# Reading a nanobody interface on 5'-nucleotidase, one swap at a time

The target is 5'-nucleotidase from Clostridiales bacterium; the sequence may be one domain of it.

Target sequence: MKILICNDDGIFSEGLKTLAKFLSKENDVFVMAPDGNRSAYSHSMSFFKKLELKKIEQDKNYVSYSLSGTPADCVRFGTEFFKDIKFDLIVSGVNIGSNAGTDTLYSGTVSACFEACILSIPSIALSCVTDKNCEIDYKSLYKNLSKVFPDLVNNVSKNYVLNVNFPNKECEKKVKYCKLGVQLYSDRYILNDDGTYMLVGDILKNDKNDEDCDVEWLRKG

Starting nanobody, numbered sequentially from its first residue: QVQLVESGGGLVQTGGSLRLSCAASGRLSRIYIMGWFRQAPGKEREFVSSIYNFDGRTFYANSVKGRFTISRDNAKNTVYLQMNSLKAEDTAVYYCAAQLMDYIDEDYVRLTDYWGQGTQVTVSS

Co-folded model of the target and the binder:
């Protein structure tokens, strides 16, 4: 697959590097992520926003660029910049800290995936719970990615975002719950009994109540 | 050098219509977005409408939604603003604007803003 990776935490995040290293083993990986200027995150996509793109040397197995914009800007600008590449999947993460409940409404990690939905590209938002010191066990994160990602790919859609939260430990003891949750809600949602999150929202064409979908709130904000 | 040239401004009565055009020419790198801003006397320049070059997604200020329509002709590097049901408060100088991908080098790209000279739109009762 050709995969565009972005995040909320910035181009130098260890969560991003862990994800890119994992995916680049079997996929053509392209990274575009914020340069760390957080003042731009108050808006999803703005007209005449001053965007600067710079190539960043991170790994020989994937290309990476920083952008002076939001995570949604990275998706929009990235698809323009890589105009000759048809991306099969957009993956946002791995965010440091969970995206749950009302935090999903304002998450840059999830907003990048809503831009993917507008572009009709399947997307996955990935986050990892931190410990009491706000730290992540990246070894466990890498192992959890390898266990879960094949099932996530089987459940992606351009009509919704898969919003996934990993525990901050090796989930071999929790792989059963993750796989059971996916099986129970494989159409649109991922639920785990261990406190991980479900996918939230539908994209712009939800006929039920469009005013309450996460994508609609980003467009109004 | 890049030039944006507006045309189609003028005097019109309330309820009337005008169609503005903006043609981009010169050393055109890849156009990212084009659009329209306006400035009434004694006021700050305000956003009116924009259109992305590659997917045609459009945006409108709340004050013009349903009355104004932006469109484009990529072959001519031209955008249009169809203004219907004009009101006195639409009186302003209308500026065409564009952002182009400016390749500083192979590893560094910047969006650069370009502005037209403006065209006067006057709506009289």
């Amino acid at each position: 697959m050709k995969i565009l990776i972005c995040n909320d935490d910035g181009i130098f995040s260890e969560g991003l590097k862990t994800l890119a290293k994992f995916l680049s083993k079997e996929n053509d990986v392209f990274v575009m992520a914020p340069d760390g200027n957080r003042s731009a995150y108050s808006h999803s996509m703005s007209f005449f926003k001053k965007l600067e793109l710079k190539k960043i040397e991170q790994d020989k197995n994937y290309v990476s660029y920083s952008l002076s914009g939001t995570p949604a800007d990275c998706v929009r600008f990235g698809t323009e910049f890589f105009k000759d590449i048809k991306f099969d999947l957009i993956v946002s993460g791995v965010n440091i800290g969970s995206n749950a409940g009302t935090d999903t409404l304002y998450s840059g990690t999830v907003s990048a995936c809503f831009e993917a939905c507008i572009l009709s590209i399947p997307s996955i938002a990935l986050s990892c719970v931190t410990d009491k010191n706000c730290e992540i066990d990246y070894k466990s994160l890498y192992k959890n990615l390898s266990k879960v990602f094949p099932d996530l790919v089987n459940n992606v859609s351009k009509n919704y975002v898969l919003n996934v939260n990993f525990p901050n430990k090796e989930c071999e003891k929790k792989v059963k719950y993750c796989k059971l949750g996916v099986q129970l809600y494989s159409d649109r949602y991922i639920l785990n009994d261990d406190g991980t999150y479900m996918l939230v929202g539908d994209i712009l064409k939800n006929d039920k109540n469009d005013e309450d979908c996460d994508v609609e709130w980003l467009r109004k904000g | 050098q890049v030039q944006l040239v507006e045309s189609g401004g003028g005097l019109v009565q309330t309820g009337g219509s005008l169609r503005l055009s903006c043609a981009a020419s010169g050393r055109l790198s890849r156009i990212y977005i084009m659009g329209w801003f306006r400035q009434a006397p004694g006021k700050e320049r305000e956003f009116v409408s924009s259109i992305y070059n590659f997917d045609g997604r459009t945006f409108y200020a709340n004050s013009v939604k349903g009355r104004f329509t932006i469109s484009r002709d990529n072959a001519k590097n031209t955008v249009y603003l169809q203004m219907n049901s004009l009101k006195a408060e639409d009186t302003a100088v209308y500026y065409c604007a564009a952002q182009l991908m400016d390749y500083i080098d192979e590893d560094y790209v910047r969006l650069t803003d370009y502005w037209g000279q403006g065209t006067q739109v006057t709506v009289s009762s």

No design described here has been made or tested in a laboratory; the structures and the binding effects alike are computed predictions.

## The CDR2 loop at position 54

The first variant carries Phe54Arg, in CDR2 of the binder. It is favored by the calculation and becomes the new parent sequence. In the starting design, Phe54 packs against the target's Arg76, Glu80 and Leu119. Arg54 keeps the contacts with Glu80 and Leu119, gives up Arg76, and adds a hydrogen bond to Thr79. Nearby, the binder's Tyr32 now packs on Arg76 and its Tyr103 reaches Phe81. A likely reason is that arginine is long enough to keep much of the packing while adding a polar contact that phenylalanine cannot make.

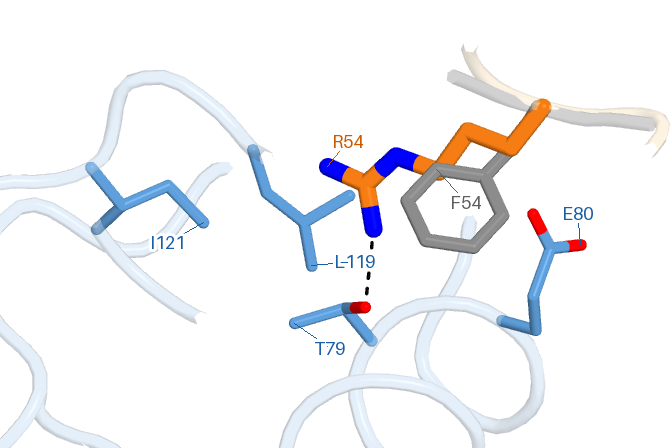
Close-up of Phe54Arg, with the old side chain in gray, the new one in orange and the target's Thr79, Glu80, Leu119 and Ile121 in blue; the old binder is laid onto the new pose. The close-ups each come from a single predicted structure, whose polar contacts are dashed; a bond that most other predictions lack is treated as absent in the text.

The same position is then changed again, with Arg54Asn. By the score this variant is level with its parent, so Arg54 stays. Asn54 hydrogen-bonds to both Arg76 and Thr79 of the target, but the packing on Glu80 and Leu119 is gone. The extra hydrogen bond may roughly offset the contact lost with the shorter side chain.

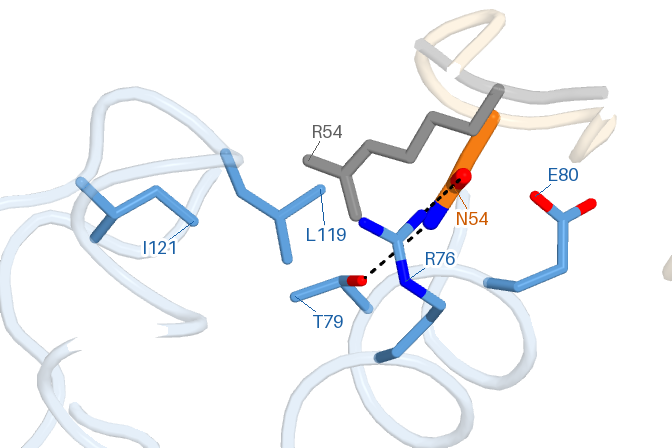
Close-up of Arg54Asn, with the target's Arg76, Thr79, Glu80, Leu119 and Ile121.

## Tyr32 in CDR1 and Gln99 in CDR3

Tyr32Gln, in CDR1, is predicted to bind far more weakly, and the parent sequence is unchanged. Tyr32 lies against the target's Leu51, Arg76, Phe77 and Glu80. With glutamine there, the model no longer settles on a placement that can be trusted, so no new contacts can be read. Glutamine has no aromatic ring, and losing that broad surface probably matters.

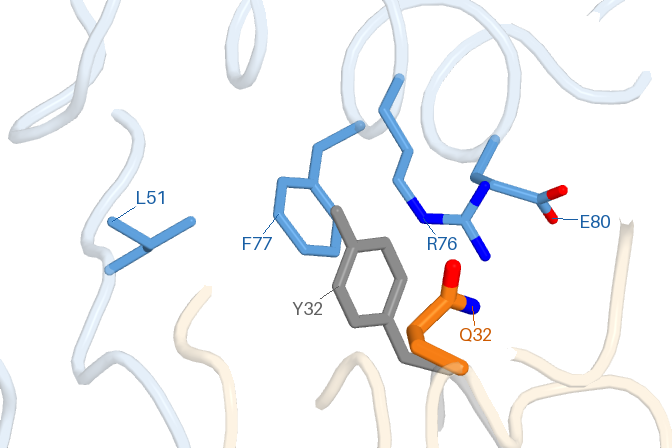
Close-up of Tyr32Gln, with the target's Leu51, Arg76, Phe77 and Glu80.

The next variant pairs two swaps, Arg30Ser in CDR1 and Gln99Arg in CDR3. It is far inferior by the score, and neither swap is kept. In the parent, the side chain of Arg30 hydrogen-bonds to the backbone of the target's Glu80 and packs on Lys83, despite the like charge there. Gln99 packs on Phe48, and its side chain hydrogen-bonds to the backbone of Lys49. The variant has no reliable pose to compare. One plausible problem is that Arg99 brings positive charge close to a lysine, but the pair alone cannot show which swap does the harm.

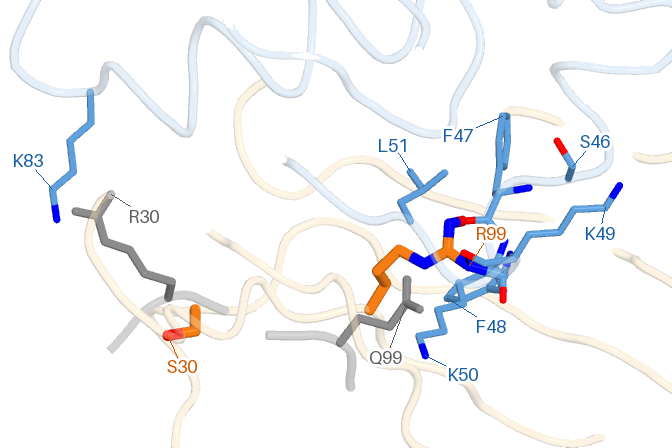
Close-up of Gln99Arg and Arg30Ser, with the target's Ser46, Phe47, Phe48, Lys49, Lys50, Leu51 and Lys83.

Tyr32Asp returns to CDR1, and it too is strongly disfavored by the calculation; Tyr32 remains. The contacts at stake are the same four: Leu51, Arg76, Phe77 and Glu80. Again the predicted complex is too uncertain to interpret. Aspartate, like glutamine, lacks the ring, which is the simplest inference that covers both results.

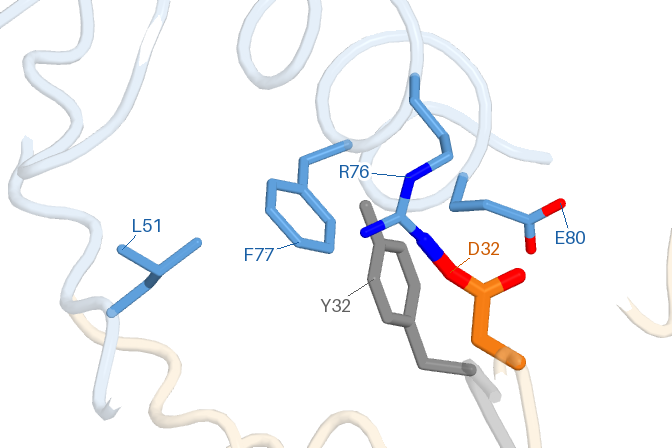
Close-up of Tyr32Asp, with the target's Leu51, Arg76, Phe77 and Glu80.

Gln99Met tests the CDR3 position by itself. This variant is predicted to bind much worse, so Gln99 stays in the parent sequence. Methionine could in principle still pack on the target's Phe48, but its side chain is a poor substitute for the hydrogen bond to the backbone of Lys49. That loss may be the reason, though no dependable pose is available to confirm it. The result shows that position 99 is sensitive on its own; it leaves the role of Arg30 open.

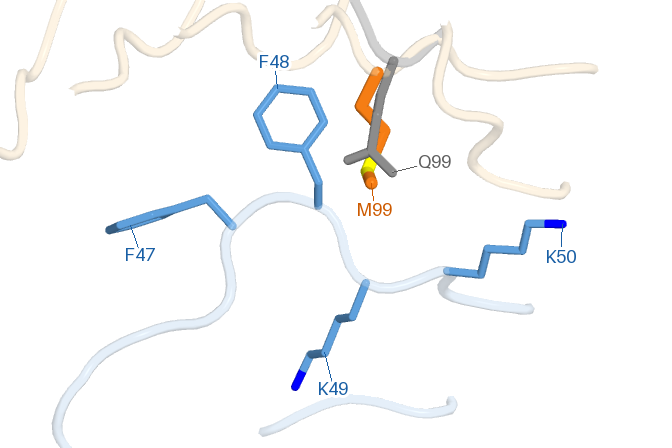
Close-up of Gln99Met, with the target's Phe47, Phe48, Lys49 and Lys50.

## Tyr52 in CDR2, and positions 28 and 112

Tyr52Lys, in CDR2, is far inferior to its parent by the score and is not carried forward. Tyr52 packs its ring on the target's Arg76. Lysine removes the ring and places a positive charge near another positive charge, so repulsion probably adds to the lost packing. The model offers no trustworthy pose for this variant either.

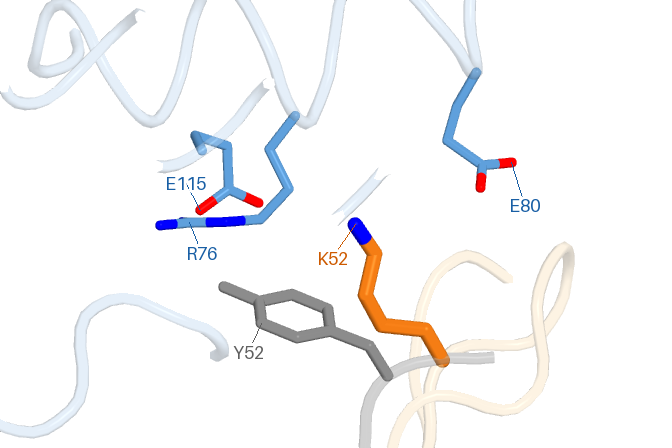
Close-up of Tyr52Lys, with the target's Arg76, Glu80 and Glu115.

Two swaps come together next: Leu28Thr in CDR1 and Thr112Asp in CDR3. The variant is predicted to bind more tightly, and both swaps enter the parent sequence. Neither position has a steady contact with the target before or after the change, and the only listed difference elsewhere is that Arg30 stops packing on the target's Lys83. The contacts therefore do not explain the gain, and it cannot be divided between the two swaps.

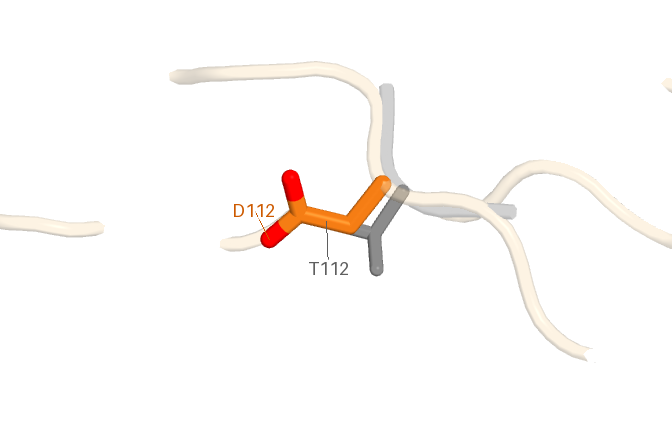
Close-up of Thr112Asp; no target residue is close enough to be drawn.

## The patch around the target's Phe47, Phe48 and Lys50

Asp113Pro, near the end of CDR3, is predicted to bind far worse, and the parent sequence stands. Asp113 forms a salt bridge with the target's Lys50. Pro113 instead packs on Phe48, Lys49 and Lys50, and the whole pose shifts. The binder's Ser50 and Trp115 gain packing on Phe48, while Tyr32 loses Arg76, Asp55 loses Leu119 and Arg110 loses Glu52. An uncharged proline cannot replace the salt bridge, which likely contributes to the result.

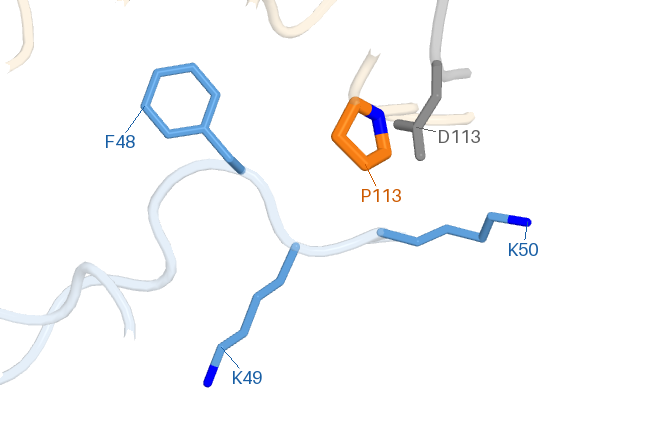
Close-up of Asp113Pro, with the target's Phe48, Lys49 and Lys50.

In CDR1, Ile33Arg is heavily disfavored by the calculation, and Ile33 is retained. Ile33 packs on the target's Phe48. Arg33 touches both Phe47 and Phe48, and Tyr32 gains a hydrogen bond to the backbone of Phe77, while Met101 loses Phe81. More contacts do not mean a better prediction here, perhaps because a charged side chain is poorly suited to a greasy, aromatic patch.

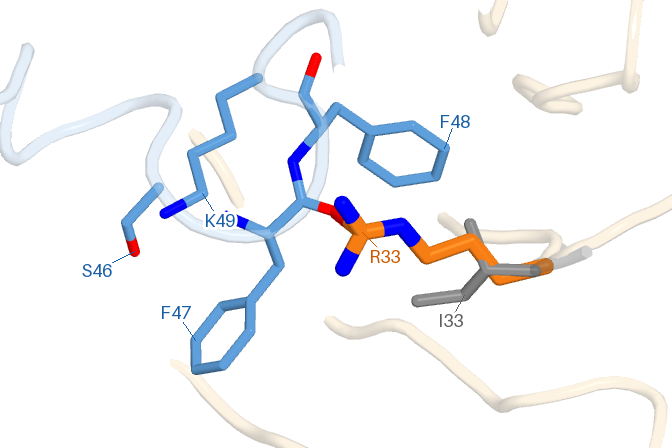
Close-up of Ile33Arg, with the target's Ser46, Phe47, Phe48 and Lys49.

Ile33Arg then appears again, joined by Met101Ile in CDR3. The double variant is also predicted to bind far more weakly than the parent sequence, which does not change. Arg33 now packs on the target's Phe47 rather than Phe48. Met101 packs on Phe77, Glu80 and Phe81, whereas Ile101 keeps only Phe77. Elsewhere, the binder's Phe37 gains Phe47, Arg54 no longer bonds to the backbone of Thr79 but still hydrogen-bonds to that residue, and Asp55 loses Leu119. Since Ile33Arg alone fares just as badly in kind, Met101Ile evidently does not rescue it; its own effect stays unknown.

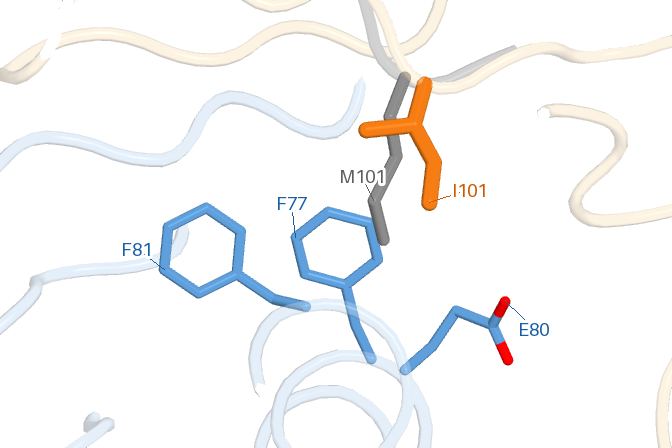
Close-up of Met101Ile, from the variant that also carries Ile33Arg, with the target's Phe77, Glu80 and Phe81.

## The helix-facing side: positions 54, 29, 101 and 57

Arg54Thr revisits CDR2 and is predicted to bind more weakly, so Arg54 is kept. In the current parent, the side chain of Arg54 hydrogen-bonds to the backbone of the target's Thr79 and packs on that residue. Thr54 loses both and hydrogen-bonds to Glu80 instead. Contact with Thr79 may be what counts: Arg54 and Asn54 both hydrogen-bond to it, while the less favored Phe54 and Thr54 do not.

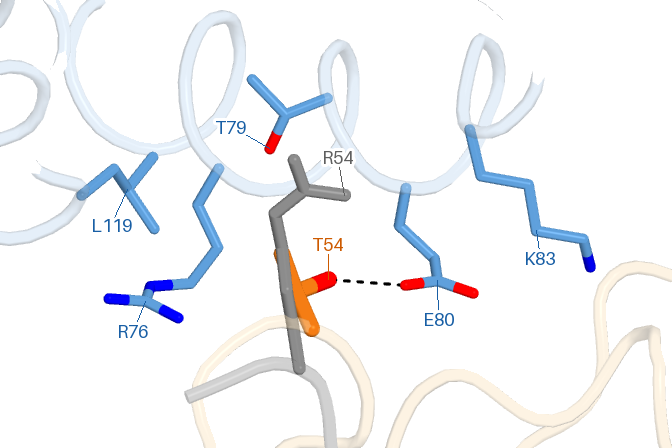
Close-up of Arg54Thr, with the target's Arg76, Thr79, Glu80, Lys83 and Leu119.

Ser29Asp in CDR1 is combined with Met101Ile in CDR3. This variant is inferior by the score, and both positions revert to the parent residues. Residue 29 sits at the margin in either form, with serine just grazing the target's Glu80 and aspartate just grazing Lys83. Ile101 keeps Phe77 and Glu80 but loses Phe81, as it does in the earlier pairing. Isoleucine's shorter reach may be part of the cause, although the two swaps are not separated.

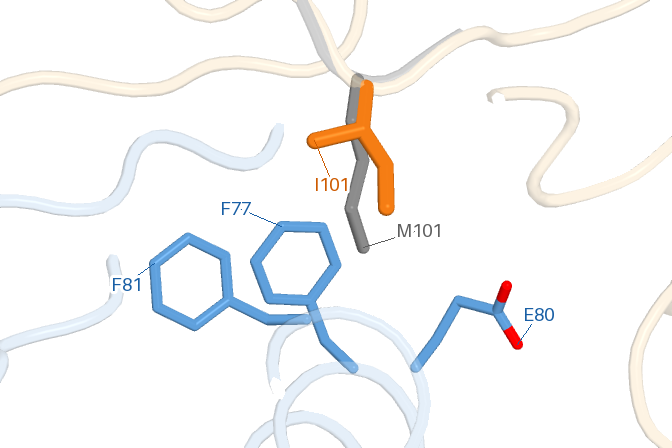
Close-up of Met101Ile, from the variant that also carries Ser29Asp, with the target's Phe77, Glu80 and Phe81.

Arg57Ser, in CDR2, is disfavored by the calculation, and Arg57 remains. Arg57 makes a salt bridge with the target's Glu115 and packs on Ile118, even though the like-charged Arg76 is close by. Ser57 has only a hydrogen bond to Arg76. Relief from the nearby like charge apparently does not make up for losing the salt bridge and the packing.

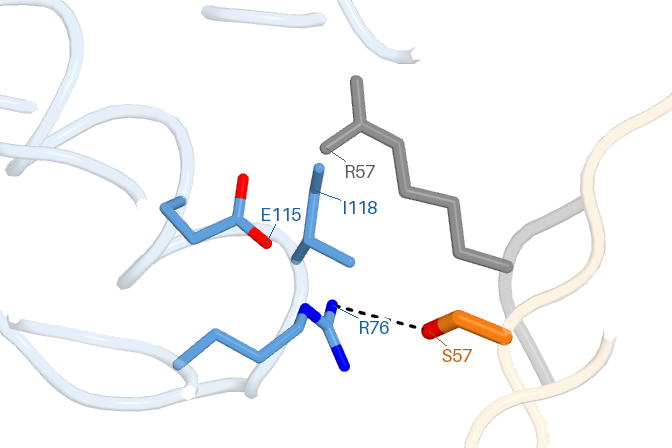
Close-up of Arg57Ser, with the target's Arg76, Glu115 and Ile118.

## Ile33 with Asp113, and Tyr32 with Tyr108

Ile33Arg and Asp113Pro are now brought together. The pair is predicted to bind much more weakly, and the parent sequence is unaltered. Arg33 packs on the target's Phe48, Pro113 packs on Lys50 without the salt bridge, and the pose shifts again. Phe37 gains Phe47 and Ser50 gains Phe48, but Asp55 loses Leu119, Met101 loses Phe81 and Arg110 loses Glu52. Each swap is strongly disfavored alone, so the simplest reading is that neither compensates for the other.

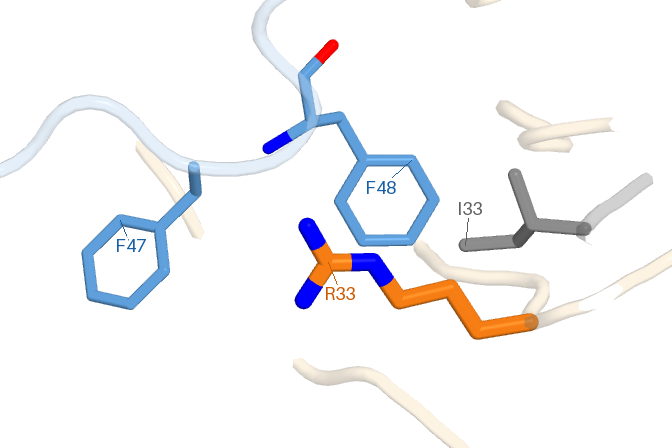
Close-up of Ile33Arg, from the variant that also carries Asp113Pro, with the target's Phe47 and Phe48.

Tyr32Arg in CDR1 is paired with Tyr108Phe in CDR3. By the score, this variant is far inferior, and neither swap is adopted. Arg32 still packs on the target's Phe77 and Glu80 and gains a salt bridge with Glu80, but it loses Arg76. Phe108 keeps packing on Glu52 but loses Lys54 and the hydrogen bond to Glu52, which needs the hydroxyl that phenylalanine lacks. Other contacts go too, including the hydrogen bond from Arg54 to the backbone of Thr79. A new salt bridge is evidently not enough to offset the combined losses, and the share of each swap is unresolved.

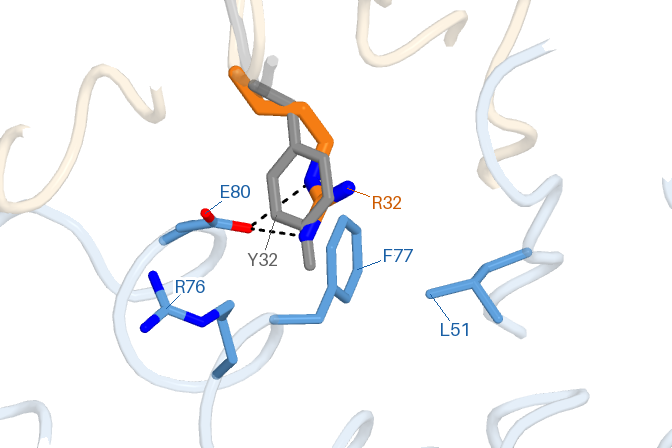
Close-up of Tyr32Arg, from the variant that also carries Tyr108Phe, with the target's Leu51, Arg76, Phe77 and Glu80.

## The overall best design

The best design is the parent sequence that carries Leu28Thr, Phe54Arg and Thr112Asp. It is predicted to bind far better than the starting nanobody, and its modelled interface is held with moderate confidence.

Best nanobody: QVQLVESGGGLVQTGGSLRLSCAASGRTSRIYIMGWFRQAPGKEREFVSSIYNRDGRTFYANSVKGRFTISRDNAKNTVYLQMNSLKAEDTAVYYCAAQLMDYIDEDYVRLDDYWGQGTQVTVSS

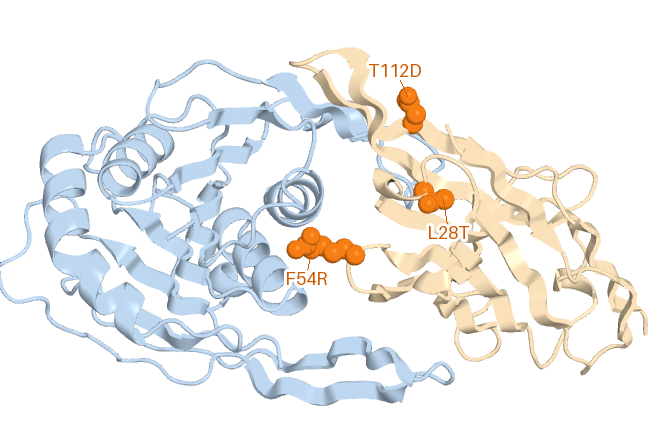
The whole complex, with the target in pale blue, the binder in pale orange and the side chains that differ from the start shown as orange spheres.

## What this target wants from a binder

The predictions favor an aromatic residue at position 32, against the target's Arg76, Phe77 and Glu80: glutamine and aspartate both fail there, and arginine fares no better in a paired variant. They also favor tyrosine over lysine at position 52, beside Arg76.

Around the target's Phe47 and Phe48, position 33 should be nonpolar, since every variant with arginine there is strongly disfavored. Position 99 appears to need a side chain like glutamine's, able both to pack on Phe48 and to hydrogen-bond to the backbone of Lys49.

Charge helps where it meets its opposite: Asp113 with Lys50, and Arg57 with Glu115. At position 54, a polar side chain that hydrogen-bonds to Thr79 is preferred, with arginine and asparagine about equal.

Some lessons stay tentative. Met101 and Tyr108 look worth keeping, but their swaps were only seen in company, as was Arg30Ser. The gain from Leu28Thr with Thr112Asp is shared and unexplained. CDR3 also pairs backbone to backbone with the target's strand, through Asp107, Val109 and Leu111 to Lys55, Leu53 and Leu51; no swap probes those positions, so leaving them alone is caution rather than a finding.

What to avoid, by these predictions, is positive charge at position 33 or beside Arg76 at position 52, proline in place of Asp113, and the loss of the ring at position 32.